# Tuning a minibinder for a PucR family regulator, mutant by mutant

The surface this binder covers is mostly helical, rich in methionine, leucine and alanine and dotted with charged side chains. It belongs to a PucR family transcriptional regulator from Tractidigestivibacter sp., possibly just one domain of it. The binder has 74 residues and three helices.

Target sequence: MVRGYEDMIPHLMLYAMRDTPAARSATSALFSGIERYDESHGTDLMGMLRVYLQENANVSATAARLYMHRNTLTYRLKKVEELAPIDLSSADGRFKAMMGLYLLDLGNHREA

Starting binder: DRRRRVADEVREIAIEMAIEDPERAIRFLRKLIDFFSIVDGEAAEEMAELLESMIDEIEDYEDEVEEIIDELDQ

In silico complex, binder last:
Amino acid sequence: MVRGYEDMIPHLMLYAMRDTPAARSATSALFSGIERYDESHGTDLMGMLRVYLQENANVSATAARLYMHRNTLTYRLKKVEELAPIDLSSADGRFKAMMGLYLLDLGNHREA
Amino acid sequence: DRRRRVADEVREIAIEMAIEDPERAIRFLRKLIDFFSIVDGEAAEEMAELLESMIDEIEDYEDEVEEIIDELDQ
Repeated sequence: MVRGYEDMIPHLMLYAMRDTPAARSATSALFSGIERYDESHGTDLMGMLRVYLQENANVSATAARLYMHRNTLTYRLKKVEELAPIDLSSADGRFKAMMGLYLLDLGNHREA
Repeated sequence: DRRRRVADEVREIAIEMAIEDPERAIRFLRKLIDFFSIVDGEAAEEMAELLESMIDEIEDYEDEVEEIIDELDQ
């Protein structure tokens, strides 16, 4: 498992905040539009976004992992930016998306 | 109250990080502030204010250490 990029995320601080209204509001602001789109269109833009960030924004590697044409991937990445306040062209924007996904995944594991 | 426990926990983590590398701690706190700026609302504003106060605390600590070092060099 590659750990270099994850070591830059303040995981302990985010973990401490995982059940706060601020964290829920932030994850909703980032992802609710994408999630609604995926539900209504039968797509998996959320899964695509995860792979893209795991591949360090490498379009070719992401397309290969998803068995997707590069042009299709690029088009769908633009759709993500239309549906969410996420700037995938900047390192800061990608960092915010990664923090949000970490919080989102933690929220999904709080069920008893 | 749960919000106070979360605030205390985040502060403890920030202080521990700042002991070893205060610039890194401030950098992470600024990234968290920027992250919560994507939402408008009372909870997000309170979180941002808390994080800003932690940055101020770390910067005050750094200034105190620099004064001590300057005094020893004289």

Structures and effects here are all computed: a prediction, not an assay, decides each outcome. Every mutant is made from and compared with the parent sequence, meaning the best design so far. Mutations always refer to the binder.

## E9→F/R24→E

Predicted binding after E9→F/R24→E is reduced. In helix 1, phenylalanine rests on the target's A16 just as glutamate did, so the ring finds no new partner. In helix 2, position 24 trades a faint touch on the target's D7 for contact with its Y5. Another acid near D7 may be unwelcome, but either mutation could be responsible.

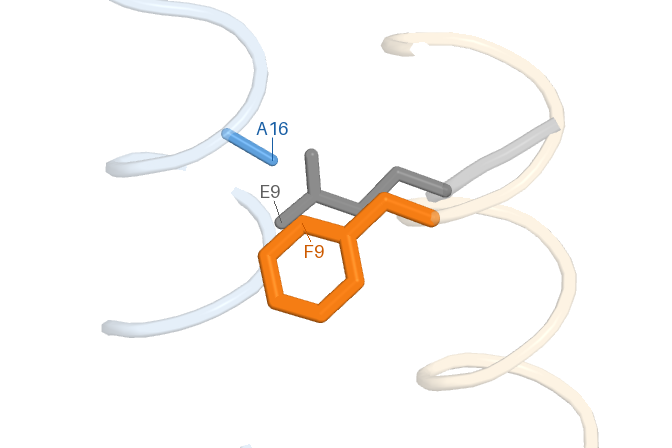
E9→F beside the target's A16, with the old side chain in gray, the new one in orange and target residues in blue. The close-ups each come from a single predicted structure, whose polar contacts are dashed; the description keeps to bonds found in a majority of the models.

## A44→L

I'd call A44→L a loser for predicted binding. This helix 3 alanine only grazes the target's A22, and leucine makes no stable contact at all. The binder's A43 also loses the target's P21 and A22, and its M47 loses A22. The extra bulk probably nudges helix 3 away.

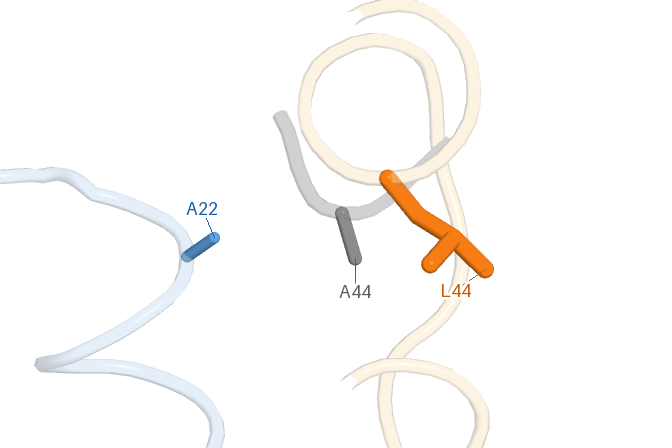
A44→L beside the target's A22.

## V6→S/L32→Y

Given V6→S/L32→Y, the binder is expected to bind far worse. In the parent, V6 in helix 1 lies against the target's M17 and T20, while L32 in helix 2 nestles among its P10, M13, L14 and M17. The mutant has no reliable modelled position on the target. Serine offers less greasy surface and tyrosine may crowd the pocket, though their effects can't be separated.

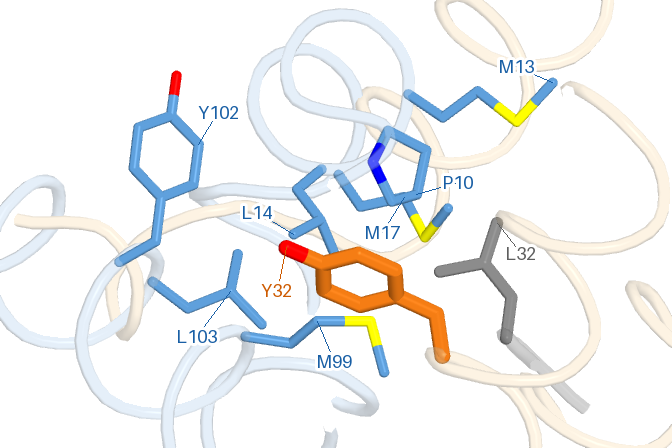
L32→Y laid onto the earlier design's pose, near the target's P10, M13, L14 and M17.

## E9→M/F36→W

Modelled binding after E9→M/F36→W drops sharply, and the binder's placement becomes uncertain. The parent's E9 touches the target's A16, and its F36, in helix 2, fits against the target's M17, A22 and A26. Tryptophan may be too large for that space, but the methionine could contribute too.

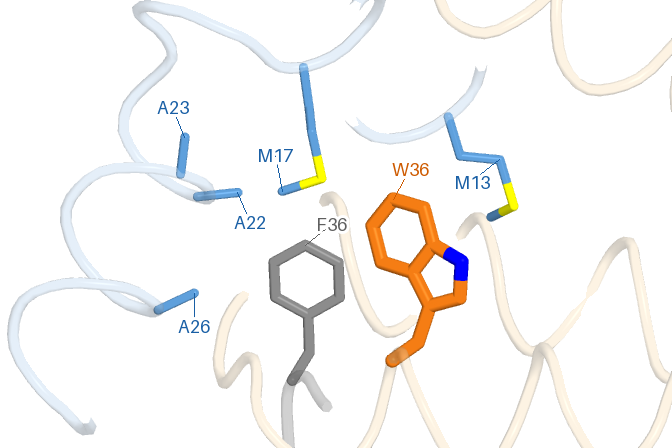
F36→W among the target's M13, M17, A22, A23 and A26.

## L32→E/D34→Q

I'd call L32→E/D34→Q a heavy loser for predicted binding. No convincing complex emerges. Glutamate brings a charge to leucine's hydrophobic pocket, while glutamine cannot keep the salt bridge from D34, on the same helix, to the target's K96. Both are plausible costs.

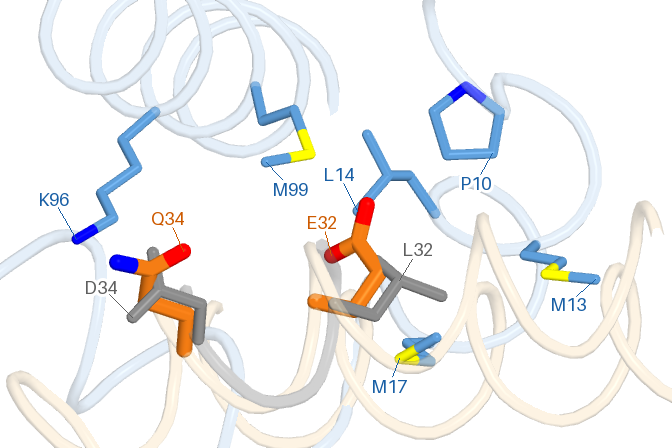
L32→E/D34→Q laid onto the earlier design's pose, near the target's P10, M13, L14, M17 and K96.

## K31→R

With K31→R, the binder is predicted to bind better. The helix 2 lysine forms a salt bridge with the target's D92 and leans on its F95. Arginine keeps F95, adds M99 and swaps the bridge for a hydrogen bond to the target's backbone at M8. Its longer reach and flat, hydrogen-bonding tip probably suit this spot.

Elsewhere, the binder's F28 picks up the target's I9. The gain comes despite the binder's F36 and A43 losing contacts and its D34 moving near the like-charged D92 of the target. This mutant becomes the parent.

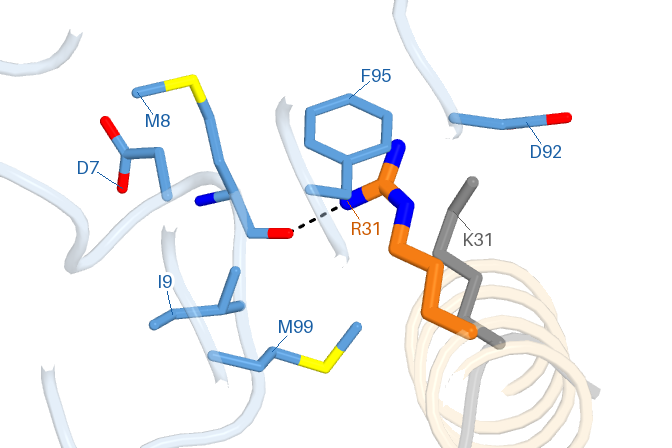
K31→R near the target's M8, D92, F95 and M99.

## F28→L/L32→P

Predicted binding after F28→L/L32→P is greatly reduced, with no trustworthy docking. The parent's F28 spans the target's D7 through P10, and L32 fills the neighboring pocket. Leucine covers less than the ring does, and proline tends to break helices, so helix 2 may lose both surface and shape.

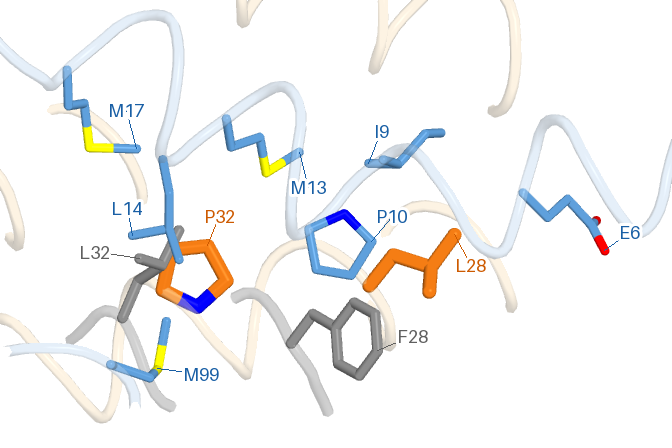
F28→L/L32→P near the target's I9, P10, M13, L14 and M17.

## E9→D/F35→D

I'd call E9→D/F35→D a major loser for modelled binding. The binder no longer finds a dependable position. In the parent, E9 touches only the target's A16, whereas F35 in helix 2 sits among its A26, L30, K96, M99, G100 and L103. A small acid in that largely nonpolar pocket is the likelier culprit, although neither mutation is tested alone.

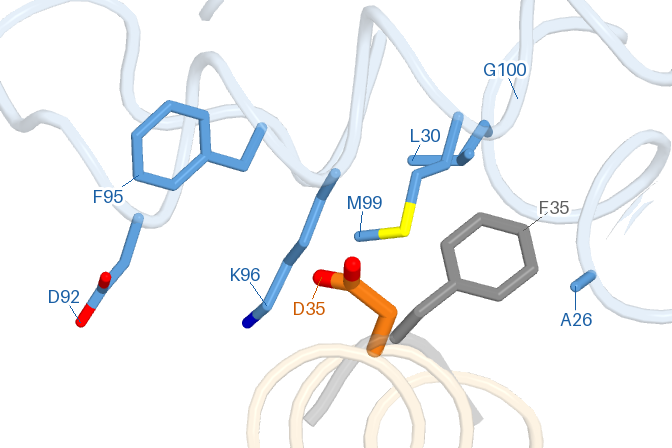
F35→D laid onto the earlier design's pose, near the target's A26, L30, K96, M99 and G100.

## V10→A/L32→I

Given V10→A/L32→I, the binder is expected to bind worse. V10 in helix 1 presses on the target's M13 and M17, but alanine only brushes its A16 and M17. Isoleucine keeps all of leucine's partners. The binder's F36 and A43 gain contacts, while its F28 loses the target's D7 and I9. Thinner coverage of the methionines may explain the drop, or isoleucine's branched shape may fit less well.

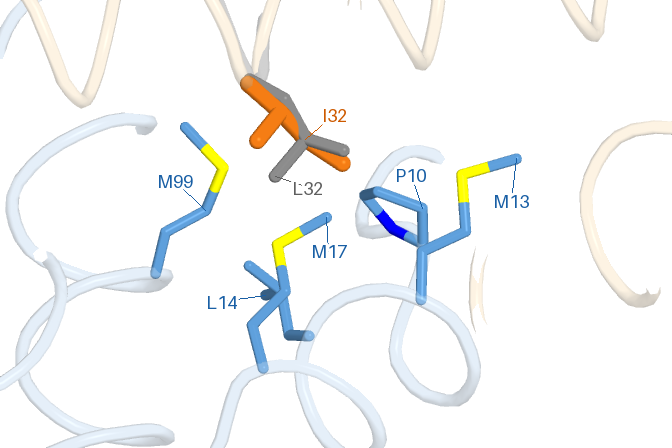
L32→I among the target's P10, M13, L14, M17 and M99.

## I13→L/M17→L

Predicted binding after I13→L/M17→L is improved. Both sit in helix 1. The binder's L13 keeps the target's L12 and M13 and adds I9, while its L17 shifts from the target's M13 to I9. The binder's E16 gains a hydrogen bond to the target's Y5, and its E20 comes up against the like-charged E6. The binder's V10 and F28 shed some contacts.

Leucine favors helices and may seat this one better on the target's nonpolar stretch. The pair shares the credit and enters the parent sequence.

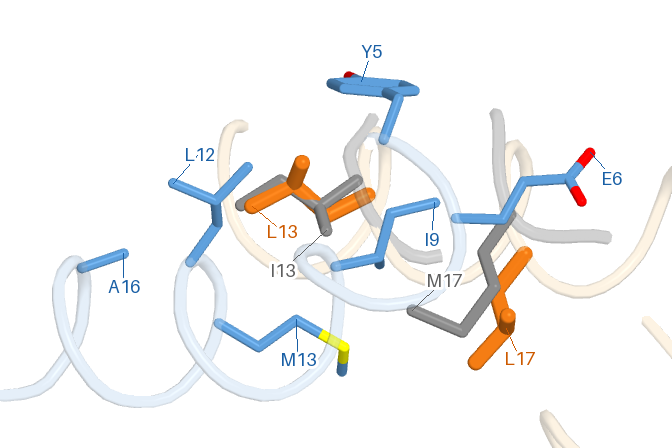
I13→L/M17→L near the target's Y5, E6, I9, L12 and M13.

## R24→F

I'd call R24→F neutral for predicted binding. Arginine, which by now forms a salt bridge with the target's D7, gives way to a ring resting on its P10. One interaction may simply offset the other. The parent keeps R24.

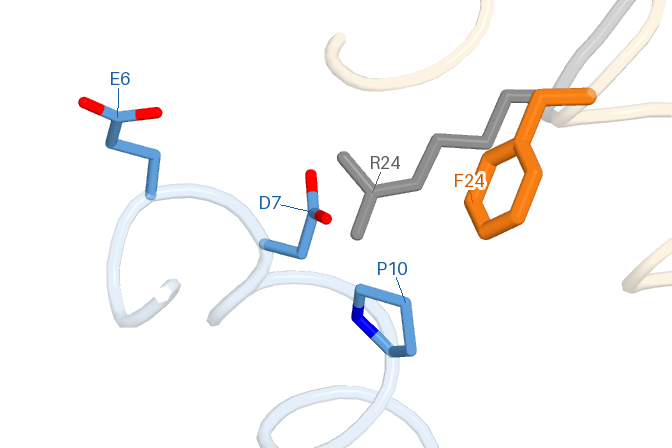
R24→F near the target's E6, D7 and P10.

## E20→V/V39→A

With E20→V/V39→A, the binder is expected to bind better. Valine in helix 1 removes the acid beside the target's E6 and scarcely touches that residue. In the loop after helix 2, alanine keeps the target's S25 and adds A26. The binder's I38 gains the target's A29 and K96, though its L13, F36 and M47 each lose a contact.

Less charge repulsion and a closer-fitting loop are both reasonable explanations. The two mutations go forward together.

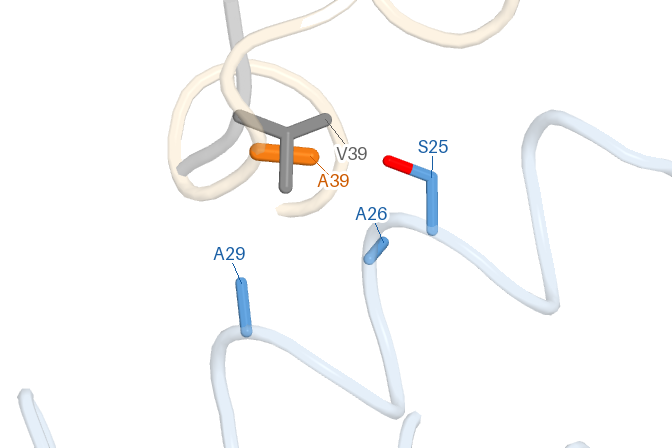
V39→A near the target's S25, A26 and A29.

## E71→R

Modelled binding after E71→R is essentially unchanged. Neither side chain makes lasting contact with the target from this far end of helix 3, which probably explains why reversing the charge matters so little. The parent keeps E71.

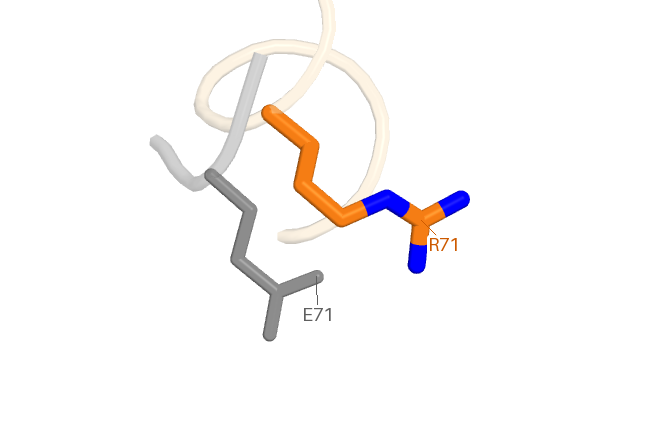
E71→R with the old binder laid onto the new pose and no target residue close enough to draw.

## R2→Q/I38→L

I'd call R2→Q/I38→L neutral for predicted binding. At the start of helix 1, glutamine gives up arginine's hydrogen bond to the target's backbone at D19. In helix 2, leucine keeps the target's L30 but exchanges A29 and K96 for A26 and P85. Nearby contacts shuffle, and the binder's D40 gains a backbone hydrogen bond to the target's S25. Neither mutation is kept.

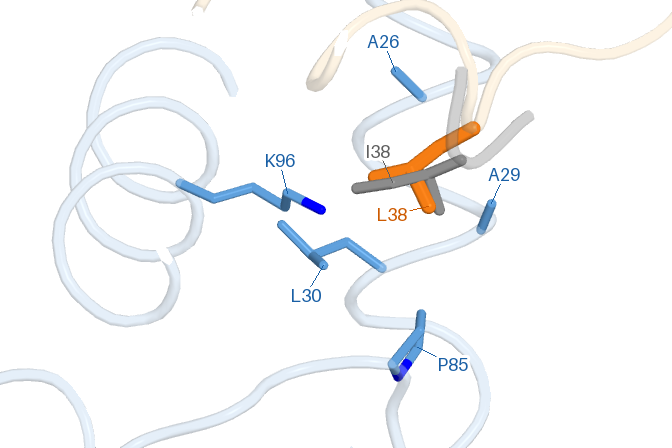
I38→L near the target's A26, A29, L30, P85 and K96.

## D21→N

Given D21→N, the binder is expected to bind about the same. This loop aspartate has no regular partner on the target. Asparagine hydrogen-bonds to the target's E6, which the binder's L17 now touches too. These new contacts don't explain the flat result, and the parent keeps D21.

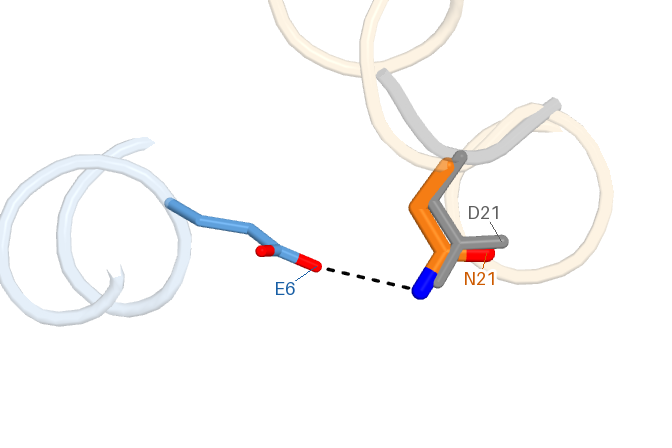
D21→N beside the target's E6.

## R2→Q

Predicted binding after R2→Q alone is about the same. The hydrogen bond to the target's D19 backbone fades to a glancing touch, so it seems dispensable. That also suggests I38→L has little effect in the earlier pair. The parent keeps R2.

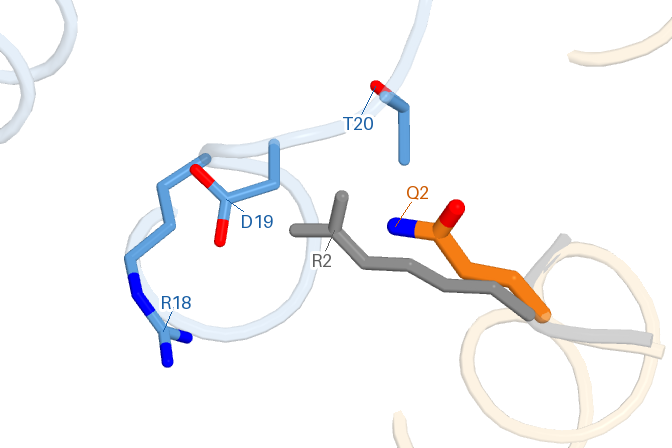
R2→Q near the target's R18, D19 and T20.

## The resulting design

The best design carries I13→L, M17→L, E20→V, K31→R and V39→A. Its predicted binding is far better than the starting binder's, and its interface is modelled with confidence.

Final binder: DRRRRVADEVRELAIELAIVDPERAIRFLRRLIDFFSIADGEAAEEMAELLESMIDEIEDYEDEVEEIIDELDQ

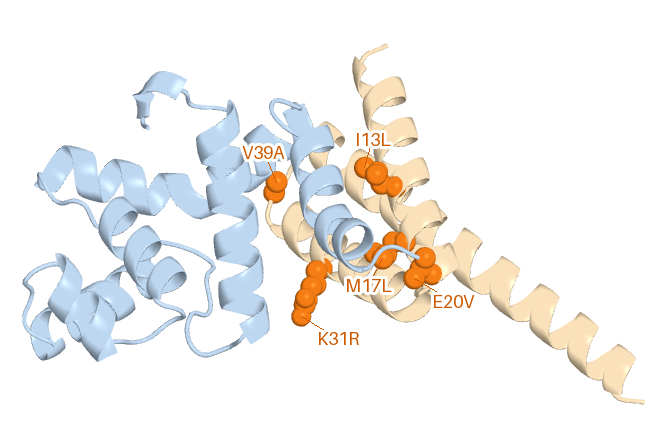
The whole final complex, with the target in pale blue, the binder in pale orange and side chains that differ from the start as orange spheres.

## What this target wants

The predictions favor a hydrophobic face on binder helix 2. In the final model, F28 covers the target's P10, M13, L14, F95 and M99, and F35 fills the pocket lined by its A26, L30, M99, G100 and L103. The binder's L32 and F36 meet the target's M17, as do V6 and V10 from helix 1 and M47 from helix 3. Leucines at binder positions 13 and 17 extend the coverage to the target's I9, L12 and M13.

At the edges, they favor arginine at binder position 31, which ends up against the target's F95 and salt-bridged to its D92. Alanine suits position 44, and alanine at 39 is favored together with uncharged valine at 20. Binder positions 2, 21, 24, 38 and 71 each tolerate a substitution.

The predictions argue against bulk at binder position 44. They also caution against acids at 32 or 35, proline at 32, larger rings at 32 or 36, and trimming 6, 10 or 28, although each of those warnings comes from a double mutant.